# Editing a nanobody against a Thorarchaeota protein

The target was a core-binding (CB) domain-containing protein from Candidatus Thorarchaeota, or possibly one domain of it. The nanobody's site combined helices and loops, with hydrophobic side chains lying among charged ones.

Target sequence: MEEKEFVAFMKKERKSDSTIAACLNDIMEFETYLEQKGTSLVKAIPSDLESFAQDYKNKKRTSKLMWTLSHFFEFIDNKELLFTARKIRKGKIKATRKPFKIKDFRGINSEHAIKLAEIGIDNVAKMLEVGKTSEMRLKLSKQTGLNIKIIEEIVKLSDLARIQGLKGIRARLYYNAGFDFLEKLRQTSPEELLQITREFVERTGFDGIAPLPKEAKGAIEAAKKLPDIIEW

Starting nanobody: EVQLVESGGGLVQAGGSLRLSCAASGFTLSDLVSTWYRQAPGKEREWVAAIMANDYTSYADSVKGRFTISRDNSKNTVYLQMNSLKPEDTAVYYCNVFRPPPRRSDFDYWGQGTQVTVSS

Modelled complex:
């Protein structure tokens, strides 16, 4: 099948047997990724390749994957995907979106963000990893000298930020309005969420716009799909 | 017994300053939203400033740069420092404290108000 023809193509390009075997494994990994997303190698488009590259945060692994895939796309004569793979590998397309920075939450004390950054915790992904349990949060409090309530607030904001579009000022709005756990979002209706956030903005003058109907519905739906990853 | 008591109002000439206090008893302010409102004769109650549990502050456009809200947790008191006062600042000033979310909290209290009069 295509595997046999691809191997012949790579031998014409003077690649070793071990290099070819590694490439076949990389292509299978990409094919498996596409199947999980409901598509295939035949139907793949540039955004599928960009998404695949974003899921690999290791730059060396991403570079090797794009090198392999560029040879495969050359083999099947897919000029669009070949161009995309080469641009990702050369860094001309920023394939990896960096995790949201803790310092960029509205209302965060900059000194607190600096203390966390000093021990390597500068983004929401790292905060969620190291703040998972009460014991871990207490350890962070001792390491940074920050009050445990400050650590808990930042973990809660980071957990809310798992919802697409709920970062920065939006995370602060939901948190301060009383939606400081994902479960509270799961248990409310879009209409109630809109009413509460609008009233909160009016009563406090919060420097942000209350969510729109589609945004509120989307946040509740996302909260219902996200697994609990923090132990309280 | 829960109480909010405003103080520090009075008569002052335009350009002057006043410091309002809202002292809480029977509960702790530290996790609550504290706000100042004002109501001039014949007008609707108007939001002035807020301070939240995380010390996030907000101000109405009409008072930005002139008023400063603050909280002293050791004294369980919220303050409103009012500088460069104008005759249009004349009103009864009310302290409000609530626990978010609004309308679903059983903790939403108002003080009785303190009169501020600014003469020209």
């Amino acid at each position: 099948m295509e595997e046999k023809e691809f191997v012949a193509f790579m031998k014409k390009e003077r690649k070793s047997d071990s290099t070819i075997a590694a490439c076949l494994n990389d292509i299978m990994e990409f094919e498996t990724y596409l199947e999980q997303k409901g598509t295939s190698l035949v139907k793949a488009i540039p955004s599928d390749l960009e998404s695949f590259a974003q899921d690999y945060k290791n730059k060396k692994r991403t570079s090797k994957l794009m090198w392999t895939l560029s040879h495969f796309f050359e083999f099947i004569d897919n000029k669009e995907l070949l161009f995309t793979a080469r641009k990702i590998r050369k860094g001309k397309i920023k394939a990896t979106r960096k995790p949201f920075k803790i310092k960029d939450f509205r209302g965060i004390n900059s000194e607190h963000a600096i203390k966390l950054a000093e021990i390597g915790i500068d983004n929401v992904a790292k905060m969620l990893e190291v703040g998972k349990t009460s014991e871990m949060r207490l350890k962070l409090s001792k390491q940074t000298g920050l009050n445990i309530k400050i650590i808990e607030e930042i973990v809660k904001l980071s957990d809310l930020a798992r919802i697409q579009g709920l970062k920065g000022i939006r995370a602060r709005l939901y948190y301060n309005a009383g939606f400081d756990f994902l479960e509270k979002l799961r248990q409310t209706s879009p209409e109630e969420l809109l009413q509460i956030t609008r009233e909160f903005v009016e009563r406090t003058g919060f420097d942000g716009i209350a969510p729109l109907p589609k945004e509120a519905k989307g946040a509740i739906e996302a909260a219902k799909k996200l697994p609990d990853i923090i132990e309280w | 017994e829960v109480q909010l008591v405003e103080s520090g109002g009075g008569l002052v000439q335009a350009g002057g300053s006043l410091r309002l206090s809202c002292a809480a008893s029977g509960f702790t302010l530290s996790d609550l939203v504290s706000t100042w409102y004002r109501q001039a004769p014949g007008k609707e109650r108007e939001w002035v400033a807020a301070i939240m549990a995380n010390d996030y502050t907000s101000y109405a456009d009409s008072v930005k740069g002139r008023f400063t809200i603050s909280r002293d947790n050791s004294k369980n008191t919220v303050y409103l420092q009012m500088n460069s006062l104008k005759p249009e600042d004349t009103a009864v000033y009310y302290c409000n404290v609530f626990r978010p979310p609004p309308r679903r909290s059983d903790f939403d209290y108002w003080g009785q108000g303190t009169q501020v009069t600014v003469s020209s």

Every structure and change in binding described here was computed, not measured. Numbering runs sequentially along each chain and follows no antibody scheme.

At the start, the binder's CDR3 lay along the target helix bearing E192, I196, E199, F200, R203 and T204, while CDR2 reached target R106, N176 and F206. All edits were to the binder. Each mutant was compared with the parent, the best design so far, and its edits were carried forward only if it ranked better.

1. P100V replaced a CDR3 proline that rested against target A177. The mutant was predicted to bind better and became the parent. Valine kept that contact and added target G178 and F200, while binder P101 reached target F179. A closer hydrophobic fit probably outweighed losses elsewhere, including binder Y56's hydrogen bond to target R106.

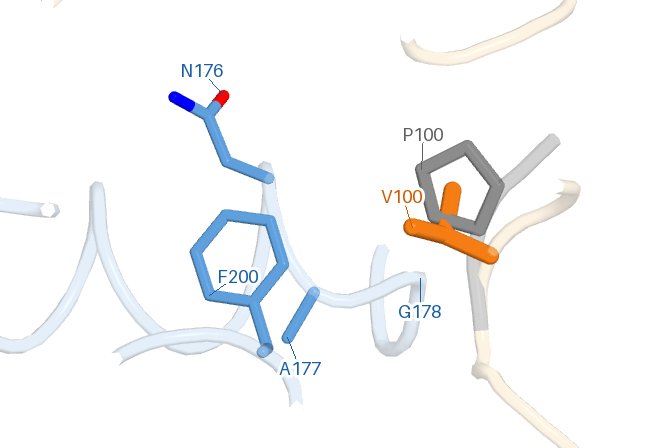
P100V, with the old side chain in gray, the new one in orange, and target N176, A177, G178 and F200 in blue. The close-ups each come from a single predicted structure, whose polar contacts are dashed; the text goes by what most predictions agree on, which may be fewer bonds.

2. S58D changed a CDR2 serine that was hydrogen-bonded to the backbone of target T204. It ranked worse. Aspartate bonded to the backbone of target D207 instead, and binder P102 lost target F200. Bringing a negative charge near an acidic residue may have made this a poor exchange.

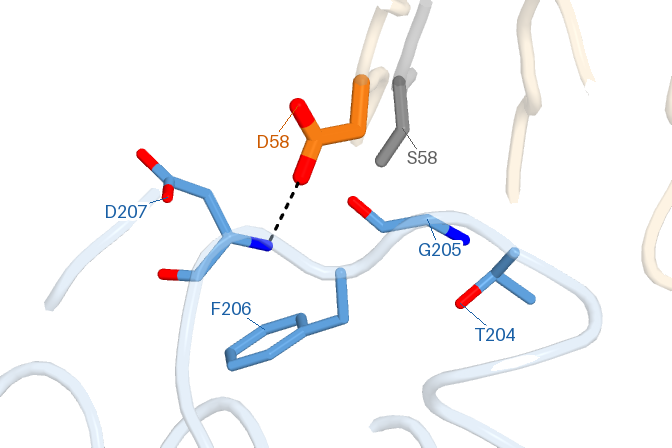
S58D beside target T204, G205, F206 and D207.

3. V33N altered a CDR1 valine that only grazed target T204. Predicted binding was much weaker. Asparagine settled against T204, but binder V100 and P101 lost target G178 and F179, respectively. Despite contacts gained in CDR2, the amide may have been costly to bury or may have shifted CDR3.

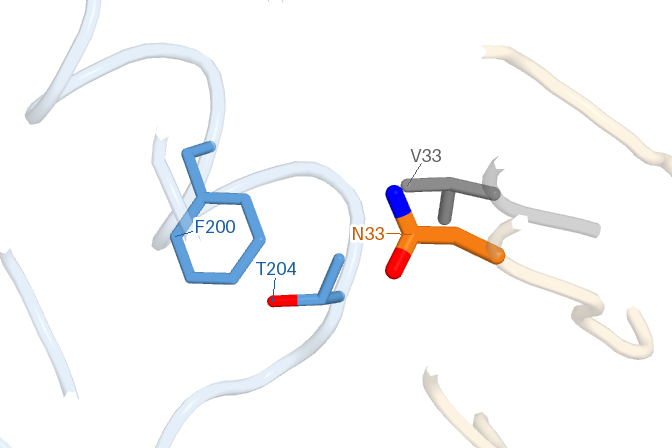
V33N near target F200 and T204.

4. Y56R/D108N replaced a CDR2 tyrosine lying against target R106, G107, R172 and F206, and a CDR3 aspartate salt-bridged to target R203. The pair came out far behind in the prediction, and no reliable bound arrangement emerged. Repulsion between arginines and loss of the salt bridge were both plausible causes.

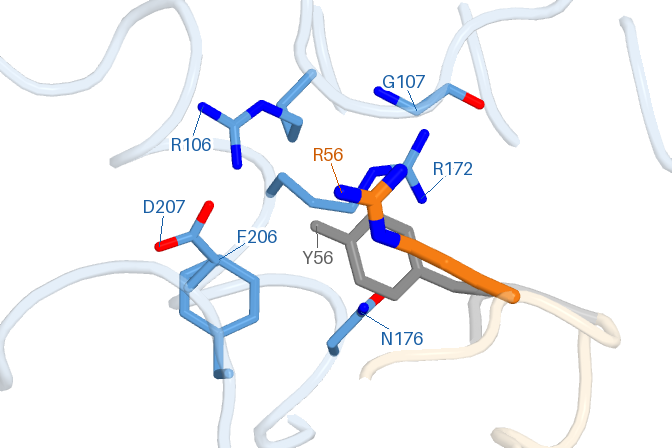
Y56R among target R106, G107, R172 and F206.

5. Y56F removed just the hydroxyl from that tyrosine, whose ring met target R106, G107, R172 and F206. This was predicted to impair binding. Phenylalanine kept the same partners, so the contacts did not explain the loss, though the hydroxyl may suit these polar surroundings.

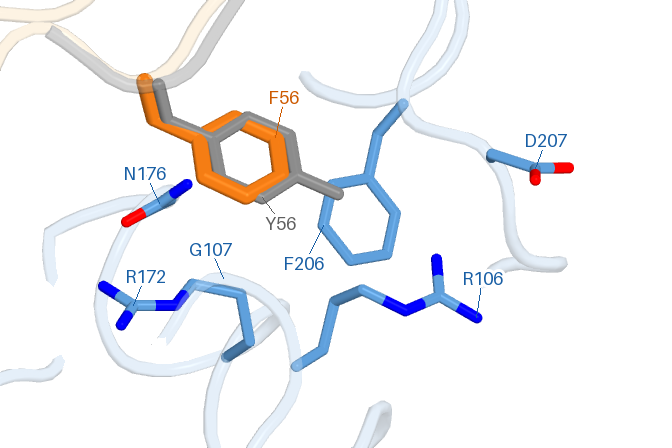
Y56F with target R106, R172, F206 and D207.

6. N54D/R103K changed a CDR2 asparagine hydrogen-bonded to target N176 and a CDR3 arginine paired with target E192. The mutant ranked worse. Lysine preserved the salt bridge and touched target I196. Aspartate met target Y175 and paired with R172, but also sat near the target's acidic E153. That repulsion may have hurt, although neither edit was tested alone.

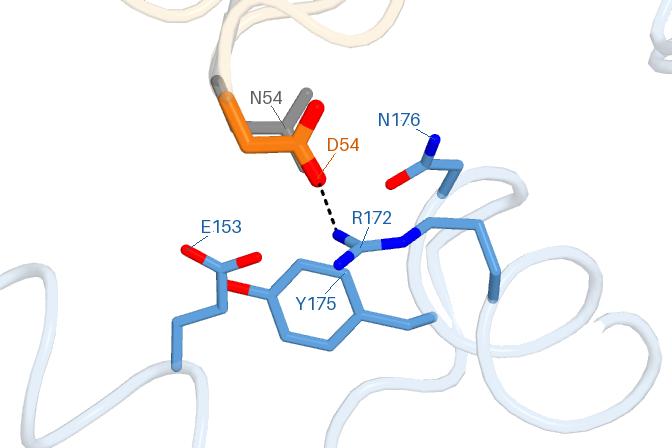
N54D beside target E153, R172, Y175 and N176.

7. F98D put an acid in place of a CDR3 ring that leaned on target R203 and T204. It was predicted to bind far more weakly, and the nanobody could not be placed with confidence. A small, charged group probably could not replace the ring's broad packing surface.

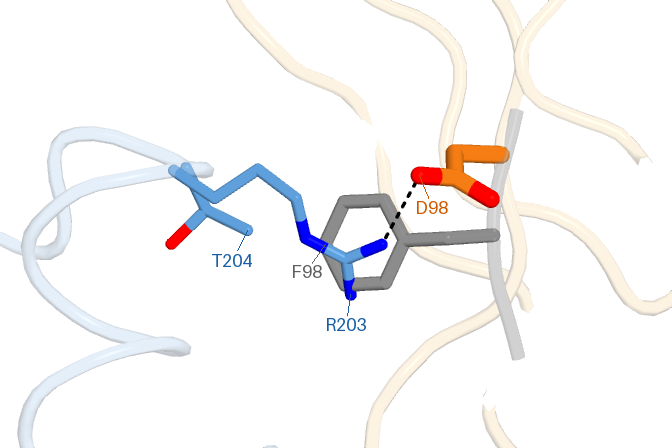
F98D next to target R203 and T204.

8. P102N exchanged a CDR3 proline in contact with target I196, E199 and F200. Predicted binding was essentially unchanged, so the parent stayed. Asparagine only brushed target I196, E199 and R203, suggesting that the proline's packing was dispensable.

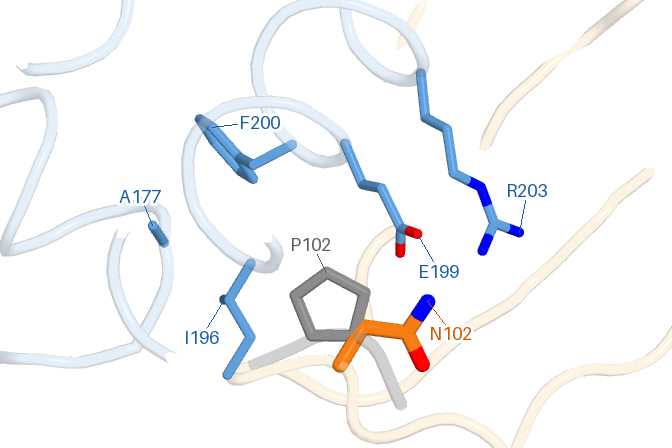
P102N facing target I196, E199, F200 and R203.

9. S58L/V100H replaced the serine bonded to target T204's backbone and the valine against target A177, G178 and F200. This mutant ranked far worse. Leucine touched target T204 and F206 without the hydrogen bond. Histidine bonded to the backbones of target A177 and I196 and also met E199 and F200, but binder W47, F98 and P101 lost contacts. Either larger side chain could have displaced its neighbours.

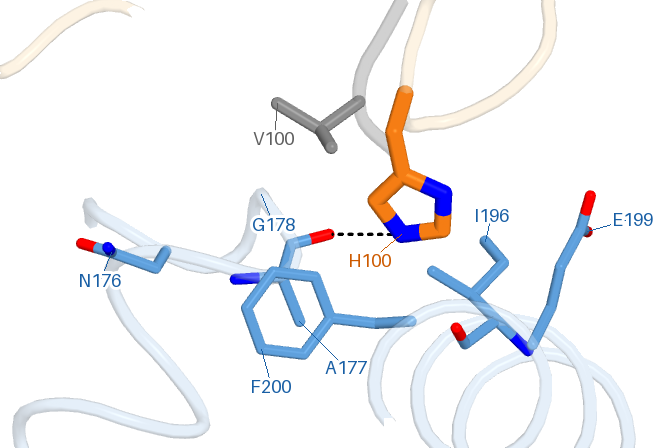
V100H among target A177, I196, E199 and F200.

10. A53L/P102L changed a CDR2 alanine with no lasting target contact and the proline against target I196, E199 and F200. The pair came out ahead in the prediction, and both edits were kept. Binder L53 still had no steady partner, L102 lay against target E199, F200 and R203, and binder M52 gained target N176 and F206. The benefit could have come from L102's packing, a resettled CDR2, or both.

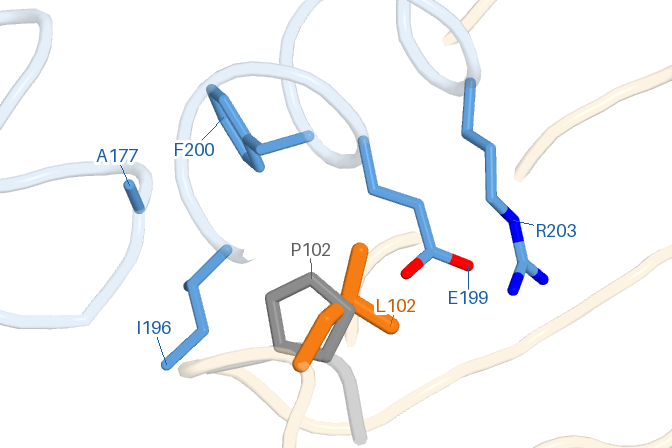
P102L alongside target I196, E199, F200 and R203.

11. L29I reshaped a CDR1 side chain that made no consistent contact with the target. It ranked about level with the parent and was not kept. Isoleucine also stayed off the interface, which probably explained the tie.

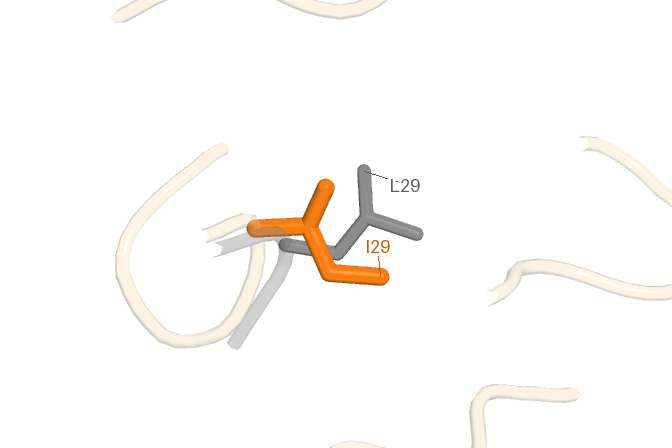
L29I, with no target residue close enough to be drawn.

12. F98W enlarged the CDR3 ring resting on target R203 and T204. The mutant was predicted to bind worse. Tryptophan held both contacts and reached target F200, but binder L102 lost its own contact with F200. The two side chains may have competed for space.

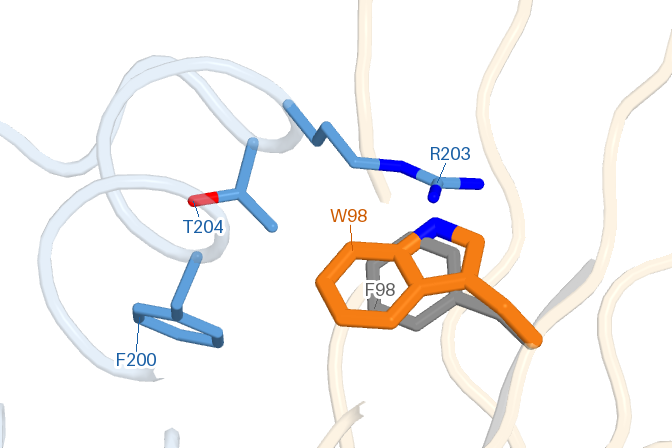
F98W beside target F200, R203 and T204.

13. M52Q/L102N made two positions polar: the CDR2 methionine spanning target N176, F200, T204 and F206, and the leucine on target E199, F200 and R203. Together they were predicted to impair binding greatly. Glutamine hydrogen-bonded to N176 but lost F206, while asparagine merely skimmed the helix. Reduced hydrophobic packing was a likely cause, with each edit's share unknown.

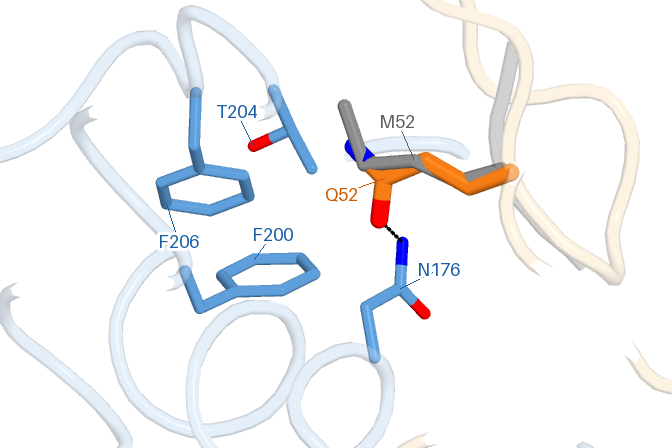
M52Q among target N176, F200, T204 and F206.

14. F98D was tried again on the newer parent, where the ring still met target R203 and T204. It ranked far worse. Aspartate formed a salt bridge with R203, but binder P101 lost target G178 and F179. Charge pairing was apparently no substitute for the ring.

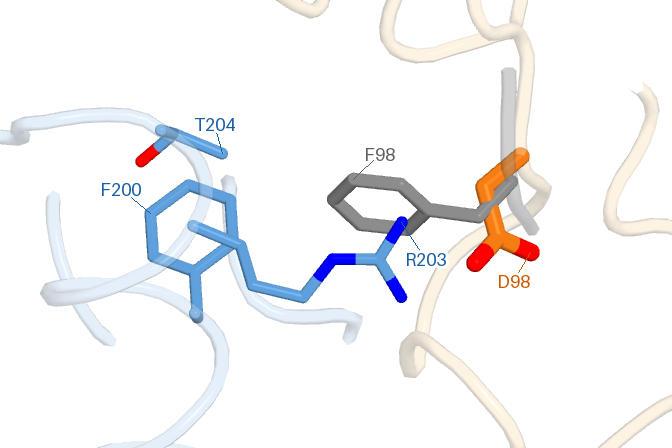
F98D with target F200, R203 and T204.

15. N54G removed a CDR2 side chain that by now rested against target E153. The mutant was predicted to bind more tightly and became the parent. Glycine hardly touched target E153 and R172, but the adjacent binder L53 gained contact with target Y175. Glycine's small size and backbone freedom may have let the loop bring that leucine into place.

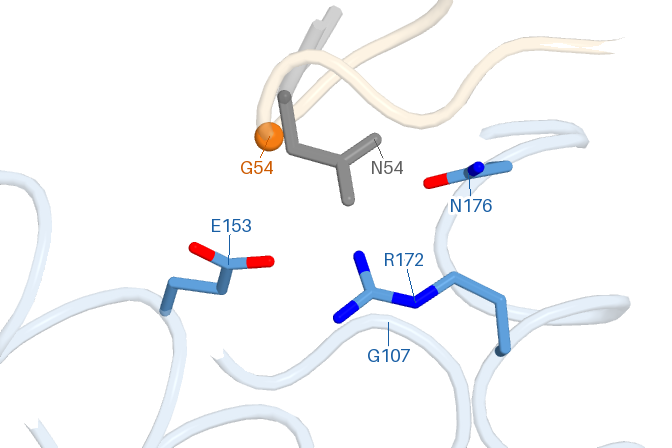
N54G near target E153, R172 and N176.

16. V33T/L53S added hydroxyls where valine lightly touched target F200 and T204 and leucine lay on target Y175. The prediction hardly moved, and neither edit was kept. Both new residues retained those contacts, suggesting some tolerance, although opposing effects could have cancelled. Unlike asparagine, threonine preserves valine's branched shape.

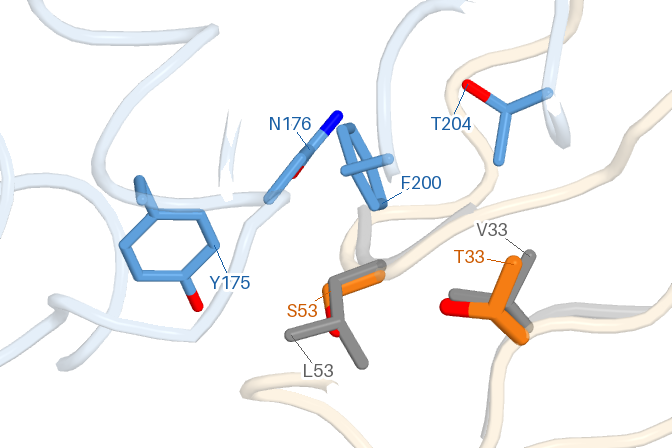
V33T and L53S with target Y175, N176, F200 and T204.

17. A50M lengthened a CDR2 alanine that sat against target T204. It came out behind in the prediction. Methionine still touched T204, but binder M52 lost that contact and binder L53 lost target Y175. The added bulk probably crowded the loop.

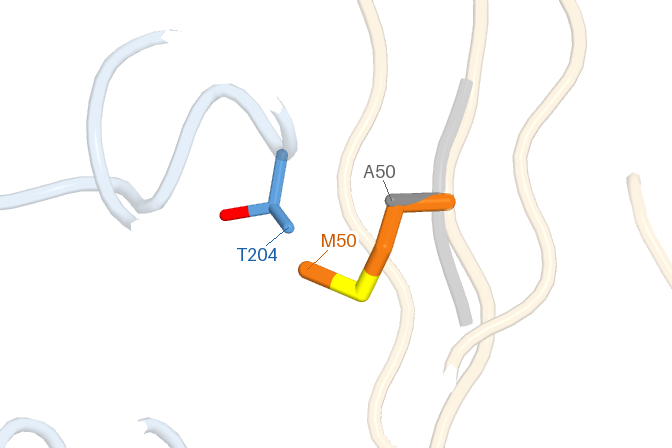
A50M next to target T204.

The best design was mutant 15, carrying A53L/N54G/P100V/P102L. It was predicted to bind far better than the starting nanobody, and its interface was modelled with confidence.

Final nanobody: EVQLVESGGGLVQAGGSLRLSCAASGFTLSDLVSTWYRQAPGKEREWVAAIMLGDYTSYADSVKGRFTISRDNSKNTVYLQMNSLKPEDTAVYYCNVFRVPLRRSDFDYWGQGTQVTVSS

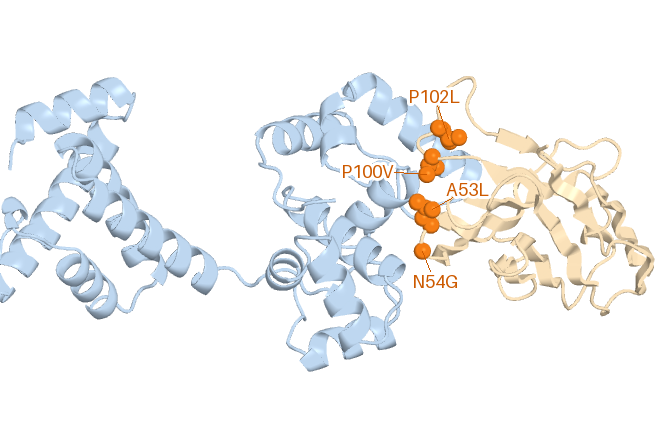
The final complex, with the target in pale blue, the binder in pale orange and the side chains that differ from the start as orange spheres.

The predictions favor close-fitting hydrophobic side chains around target F200 and its helix. In the binder's CDR3, that means valine at 100, beside P101, and phenylalanine at 98 against target R203. Leucine at 102 also fits, though its gain came jointly with A53L. Polar contacts border this patch: binder N96 and D108 engage target R203, and binder R103 pairs with target E192.

In CDR2, the predictions favor a small alanine at 50, glycine at 54, tyrosine with its hydroxyl at 56, and serine at 58 to bond to the target backbone. Binder M52 spans target F200 and F206, and framework W47 covers target T204 and G205. The predictions argue against extra bulk at binder positions 50 and 98, aspartate at 58 or 98, and asparagine at 33. On this surface, they generally favor preserving the packing of neighbouring residues over adding a hydrogen bond or salt bridge that disturbs it.